Reading side-chain swaps in a nanobody designed against TonB

The target is the energy transducer TonB from Desulfovibrio sp.: MEAPDTTVGGGGLNDVYMGQVMLAVRPNWSFTSATRLNLVCVVRVKVNLQGEVEKVDVTQSSGNAQYDSSAANAIWRTSRAGAFPPPPSEQYTELDLVFTLNELMGR

The starting nanobody: QVQLQESGGGLVQAGGSLRLSCAASGSSISNKDMGWYRQAPGKLRELVAAIDSDGFTNYADSVKGRFTISRDNAKNTVYLQMNSLKAEDTAVYYCNALVEGRDYPVLYWGQGTQVTVSS

This is the structural model for those sequences.
Amino acid sequence: MEAPDTTVGGGGLNDVYMGQVMLAVRPNWSFTSATRLNLVCVVRVKVNLQGEVEKVDVTQSSGNAQYDSSAANAIWRTSRAGAFPPPPSEQYTELDLVFTLNELMGR
Amino acid sequence: QVQLQESGGGLVQAGGSLRLSCAASGSSISNKDMGWYRQAPGKLRELVAAIDSDGFTNYADSVKGRFTISRDNAKNTVYLQMNSLKAEDTAVYYCNALVEGRDYPVLYWGQGTQVTVSS
Repeated sequence: MEAPDTTVGGGGLNDVYMGQVMLAVRPNWSFTSATRLNLVCVVRVKVNLQGEVEKVDVTQSSGNAQYDSSAANAIWRTSRAGAFPPPPSEQYTELDLVFTLNELMGR
Repeated sequence: QVQLQESGGGLVQAGGSLRLSCAASGSSISNKDMGWYRQAPGKLRELVAAIDSDGFTNYADSVKGRFTISRDNAKNTVYLQMNSLKAEDTAVYYCNALVEGRDYPVLYWGQGTQVTVSS
């Protein structure tokens, strides 16, 4: 018997859409730090079927407020630019996106 | 896929100590970044301590000098030693593992263990 699935960032579904979202958000995301830490936050996004972002909440803080804000701001910028991919179905209209500094920095 | 189980929480008086354990199963943690987070009622889940696969550590400012994260890869377990506990340390403590997915990172979380610090 497997333990309950307690995953964030795309679990057991085909994650093509999640990858498309992160690809679209990445160019609008900036944060500069000399820290060795892999800062990690989770942002919950509500988006309609037309790709318009309706709500952005940092639900798991990295411990760095500026980093957390950078992730939330990247999502809003992507939406305002009209670049947020429309969800393929209703099940993708509330997303938990994982933002890691190592991914941003290419480390 | 990795499963995480926290233990060691409980009720403790201010100034006291607790040691939390996070036992991993289903996959080795030796190549994974691990962390401890906490969430108090009405607050965001926040980083307490992190340890990468090379053993480098980092701590939230609020716990520096009081908490120590460590890993024992042979036991597939991560620990959080919590000393000089304060009322503001009261929270549910969660262990996590960061796993590189094919196109994006995935976080695996335990179910949490309650730490309550009484004055």

The site spans TonB's helix from D15 to L23, its R36-L37-N38 loop, and a strand surface carrying V40, Q60, V98 and T100. Numbering runs sequentially along each chain, with no antibody scheme. All structures and binding effects here are computed by a model, not measured.

We begin with the swaps F56L and D103N. The nanobody's F56, in CDR2, rests against TonB's R36, while its D103, in CDR3, has no steady partner. Predicted affinity increases over the starting design, so both stay. L56 reaches TonB's L37 as well as R36, and N103 grazes the target's D15, G19 and E103. Removing a negative charge near those acids may help, and the pair outweighs a lost salt bridge from the nanobody's D52 to R36.

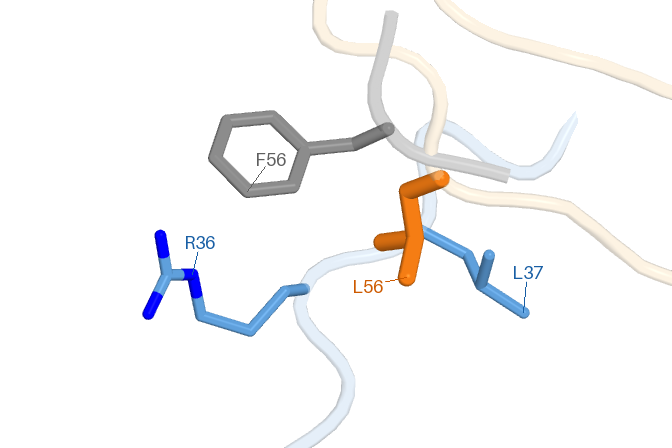
F56L beside TonB's R36 and L37, with the old side chain gray, the new one orange and target residues blue. Throughout, dashed lines are the polar contacts of just the one model drawn; only those that persist from model to model count as bonds in the text.

Next come P105L and L107G in CDR3. P105 sits on TonB's V98 and T100, while L107 contacts its V40 and V98 and makes a backbone hydrogen bond with its V8. The variant's predicted grip is far looser than before, and the model cannot place it reliably. Losing proline's rigidity and leucine's bulk together plausibly unsettles the loop.

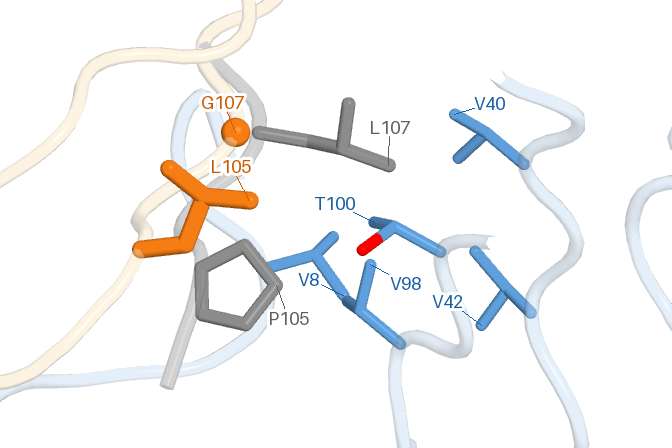
P105L and L107G, overlaid on the earlier pose, with TonB's V8, V40, V98 and T100.

D33Y and L107N alter that same leucine and a CDR1 aspartate that hydrogen-bonds to TonB's N38. Modelled binding comes out much weaker than for the best design so far, again without a trustworthy pose. Tyrosine may not fit beside N38, or asparagine may be too short and polar for the valines.

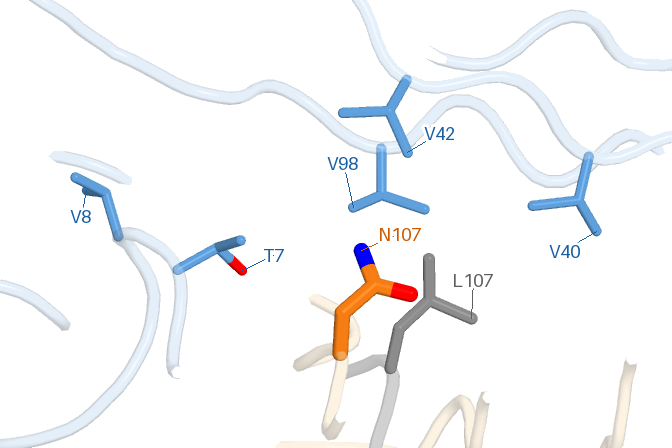
L107N near TonB's V8, V40 and V98.

Now take G101R and Y104H. The nanobody's G101 has no lasting contact, while Y104 lies against TonB's G9, G10, M18 and G19, hydrogen-bonding to the backbone of the first two. With these swaps, predicted binding is improved, and both are kept. H104 settles against the target's M18 and M22, so the smaller ring may suit the helix better. R101 has no steady partner yet, leaving its share unclear.

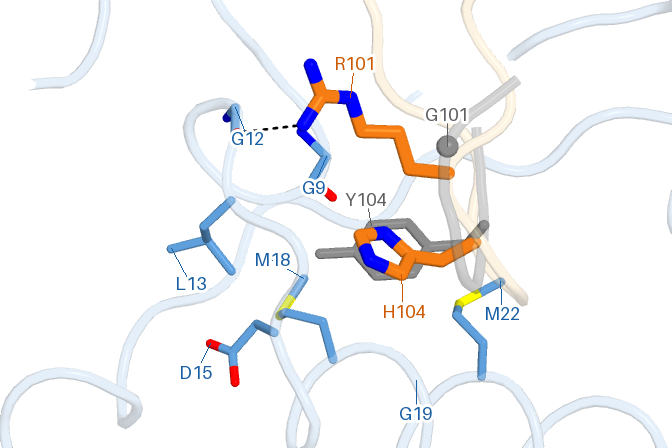
Y104H and G101R, with TonB's D15, M18, G19 and M22.

The following step combines K32Y with the reversals R101G and H104Y. Of the outgoing residues, only H104 holds the target, at M18 and M22. The model says this greatly weakens the interface. Y104 meets TonB's D15 and M18, while Y32 and G101 find no partner. That fits a preference for the arginine-histidine pair, though K32Y could also be responsible.

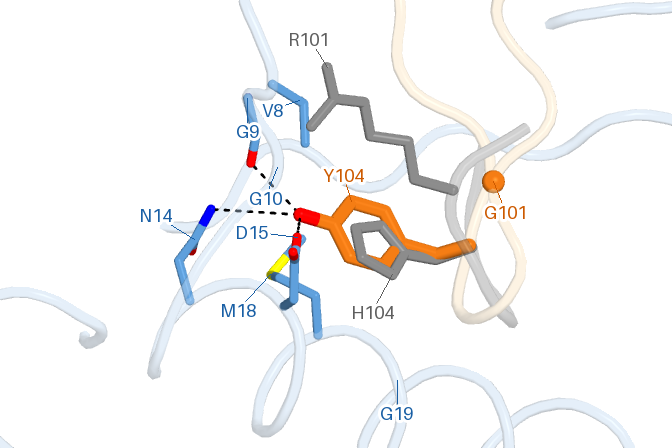
H104Y and R101G, with TonB's D15, M18 and G19.

Then come T57M, R102L and L107Q. The nanobody's T57 brushes TonB's L37, R102 has no regular contact, and L107 holds the target's V8 backbone and V98. The complex is predicted to bind more tightly than the best design so far, and all three carry forward. The pose shifts, bringing L102 and H104 against TonB's D15, while M57 still only brushes L37. Q107 gives up the V8 bond but keeps V98 and hydrogen-bonds to the target's Q60. Glutamine seems long enough to serve both a greasy and a polar neighbor, though its effect is not isolated.

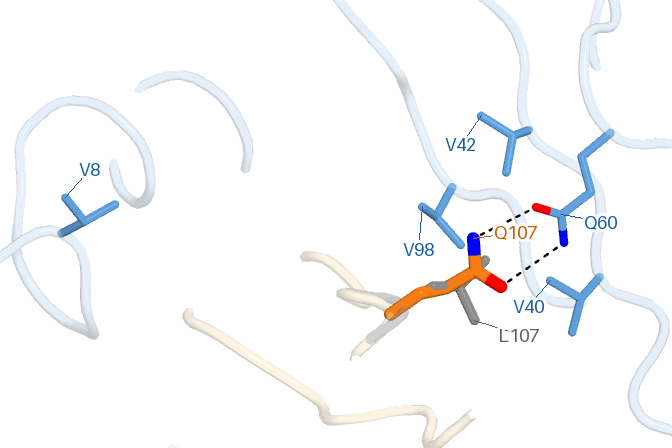
L107Q among TonB's V8, V40, Q60 and V98.

D52L and N103D replace a nanobody aspartate now without a steady partner and an asparagine touching TonB's L23. Predicted affinity decreases sharply, and no dependable pose emerges. Restoring a negative charge near the target's D15 and E103 may be costly, consistent with the first step, but so might the leucine at 52.

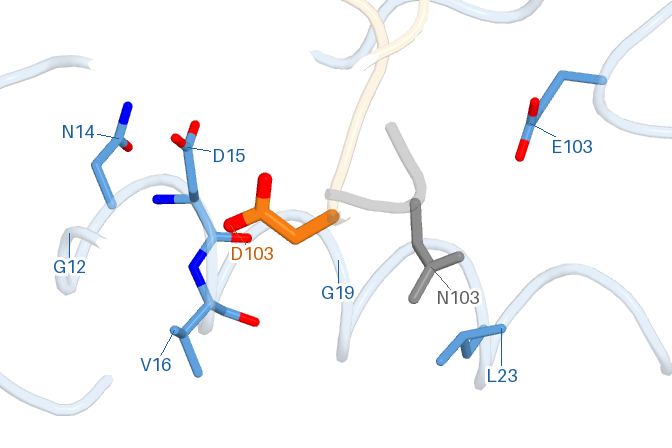
N103D, overlaid on the earlier pose, with TonB's D15, G19, L23 and E103.

Consider L56M, N103I and Q107L. Beforehand, L56 covers TonB's R36 and L37, N103 meets its L23, and Q107 its Q60 and V98. The modelled grip is much looser than before. M56 only skims R36, I103 lies on the target's G19, and L107 regains the V8 backbone bond in a shifted pose. Hydrogen bonds from the nanobody's D33 to N38 and from its Y37 to Q60 disappear, suggesting an unfavorable trade.

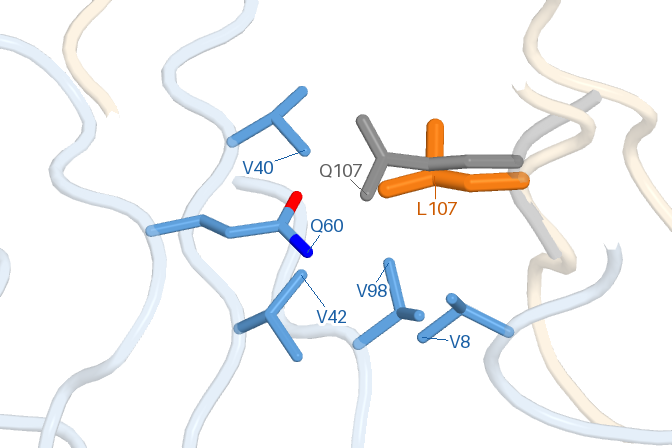
Q107L with TonB's V8, V40, Q60 and V98.

L98F and L102I change nanobody leucines that touch TonB's T100 and D15, respectively. Computed binding comes out far weaker than for the best design so far. F98 adds the target's V40, but I102 loses its contact and the pose moves. Gone too are the D33 hydrogen bond and a salt bridge that the nanobody's R101 had formed with TonB's D15. The bulky ring may be levering the binder out of position.

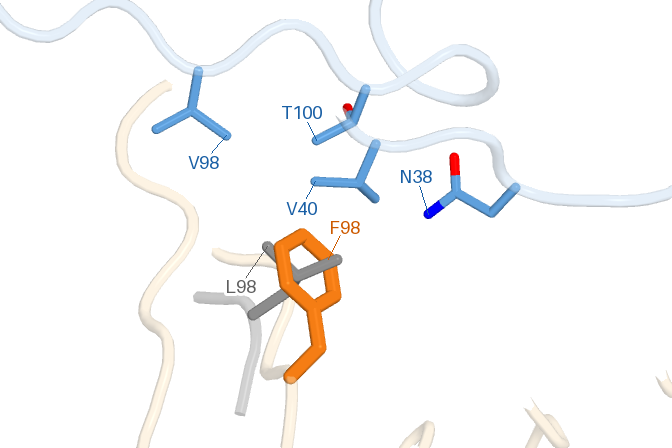
L98F near TonB's N38, V40 and T100.

With N58S and L102F, the outgoing side chains lie against TonB's L37 and D15, respectively. Predicted binding is weakened. F102 spreads over the target's G10, G11 and D15, but S58 hardly reaches L37. As the pose shifts, the nanobody's Y37 leaves Q60 and its L56 leaves L37, which probably costs more than the ring gains.

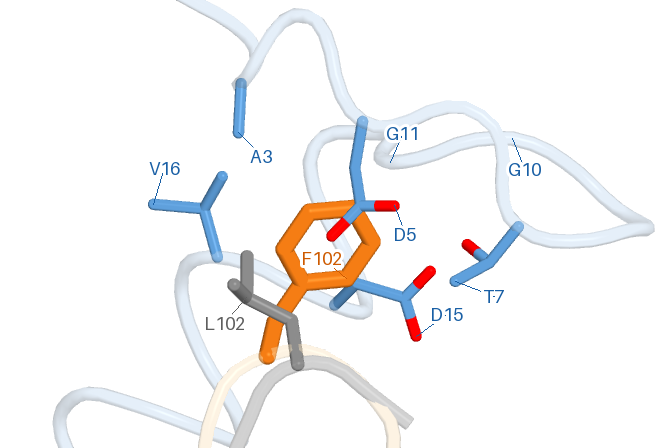
L102F with TonB's G10, G11 and D15.

Next are N58V and R101H, where the asparagine touches TonB's L37 and the arginine forms the salt bridge with its D15. The model says the interface weakens greatly. V58 keeps L37 and H101 hydrogen-bonds to D15, but a mostly neutral histidine is likely a poor substitute for arginine's charge. The nanobody's D33 and L56 also lose their hold on the target's R36-L37-N38 loop.

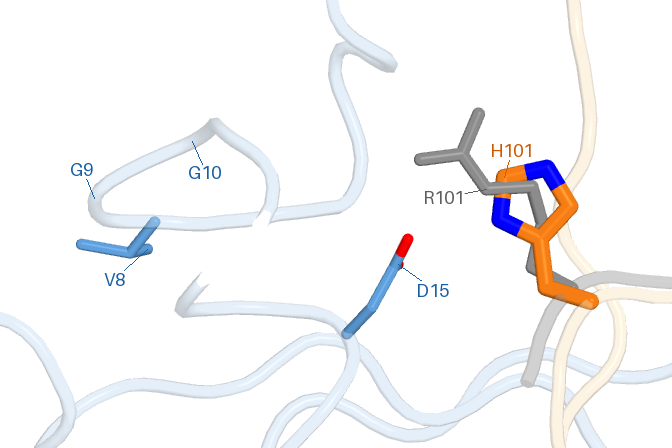
R101H near TonB's G9, G10 and D15.

N58D and P105T again replace the asparagine on TonB's L37, along with the proline on its V98 and T100. This complex is predicted to bind more tightly, and becomes the best design so far. Both new residues keep the old partners. The pose shifts so that the nanobody's N103 gains TonB's G19, while its L98 loosens from T100 and its L102 leaves D15. These contacts do not clearly explain the gain.

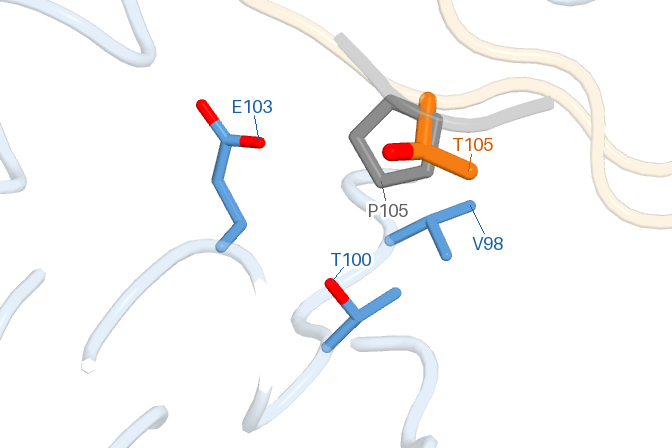
P105T with TonB's V98 and T100.

Now try T105P, V106I and Q107L. T105 rests on TonB's V98 and T100, V106 has no steady partner, and Q107 engages the target's Q60 and V98. Predicted affinity drops steeply. P105 keeps the same partners, I106 reaches TonB's G10, and L107 recovers the V8 bond. As with the earlier Q107L, the pose moves and both Q107's and Y37's hydrogen bonds to Q60 vanish, which hints that this polar anchor matters.

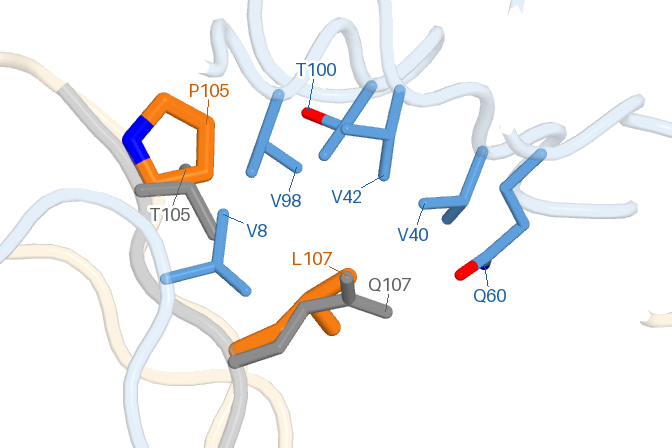
Q107L and T105P, with TonB's V8, Q60, V98 and T100.

D33I and L98V replace the nanobody's hydrogen-bond partner for TonB's N38 and a leucine that only grazes N38, V40 and T100. The predicted grip is far looser than before. I33 touches N38 but has no polar group to bond with it, a likely cost. V98 of the nanobody remains marginal, and the pose shifts.

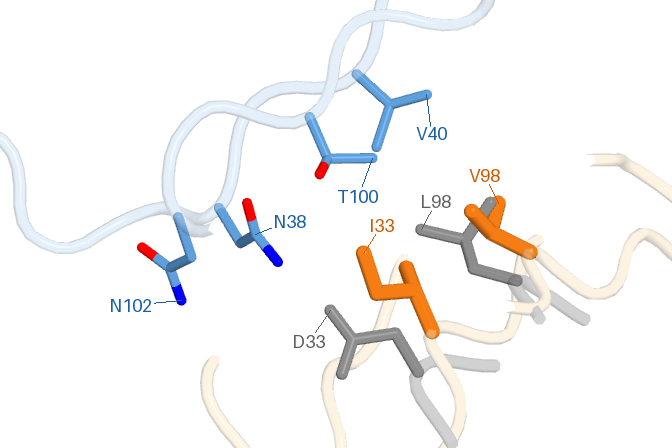
D33I and L98V, with TonB's N38, V40 and T100.

In R101F and Y108F, the arginine by now forms salt bridges with TonB's D5 and D15, while the tyrosine has no stable contact. Modelled binding comes out much weaker than for the best design so far. Neither phenylalanine engages the target, and the nanobody's H104 loses a hydrogen bond to D15 as the pose moves. The missing positive charge is the likeliest cause.

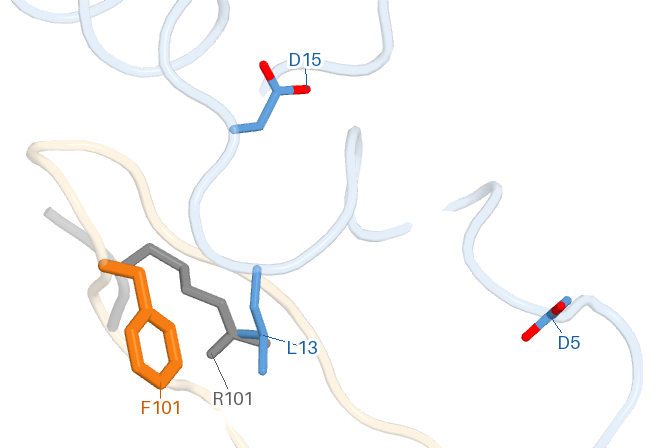
R101F near TonB's D5 and D15.

L98F and N103Y enlarge the nanobody's lightly engaged leucine and the asparagine lying on TonB's G19 and L23. Predicted binding is greatly weakened. F98 meets the target's V40 and Y103 keeps the helix contacts, but the pose shifts and L56 leaves R36. As with the previous L98F, the D33 bond to N38 breaks, so crowding is a reasonable suspect.

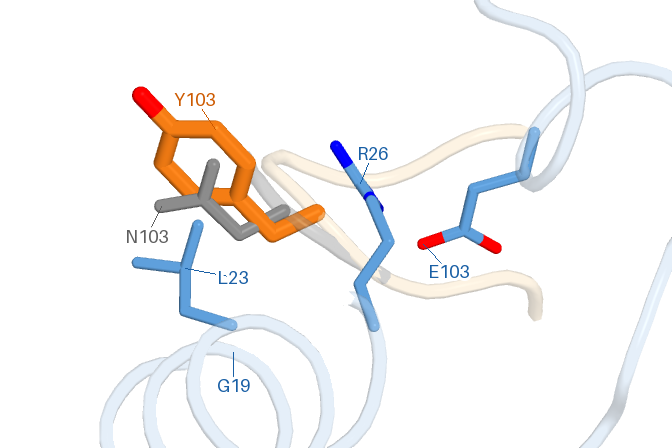
N103Y with TonB's G19 and L23.

The best design overall comes from the N58D and P105T step and also carries F56L, T57M, G101R, R102L, D103N, Y104H and L107Q. It has a confidently modelled interface and is predicted to bind far better than the start.

Its sequence: QVQLQESGGGLVQAGGSLRLSCAASGSSISNKDMGWYRQAPGKLRELVAAIDSDGLMDYADSVKGRFTISRDNAKNTVYLQMNSLKAEDTAVYYCNALVERLNHTVQYWGQGTQVTVSS

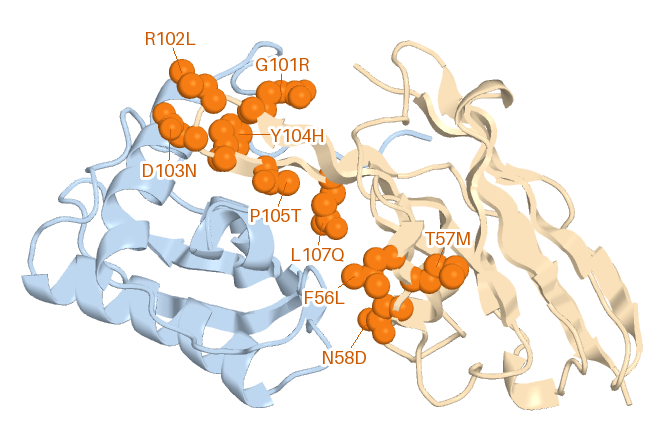
The final complex, with TonB pale blue, the nanobody pale orange and changed side chains as orange spheres.

Since every step changed several residues, the lessons are inferences. At TonB's acidic D5 and D15, the predictions favor arginine at nanobody position 101. Along the helix they favor histidine at 104 for D15 and M18, and a modest, neutral asparagine at 103 for G19 and L23. On the strands, they favor a compact threonine at 105 against the target's V98 and T100, and hydrogen bonds to its Q60 from the nanobody's Q107 and Y37, with W109 alongside. TonB's R36-L37-N38 loop is best served by leucine at 56, aspartate at 58 and a hydrogen-bonding aspartate at 33.

They argue against removing the charge at 101, putting an acid or large ring at 103, placing phenylalanine at 98, or trading the polar links to N38 and Q60 for extra hydrophobic contact.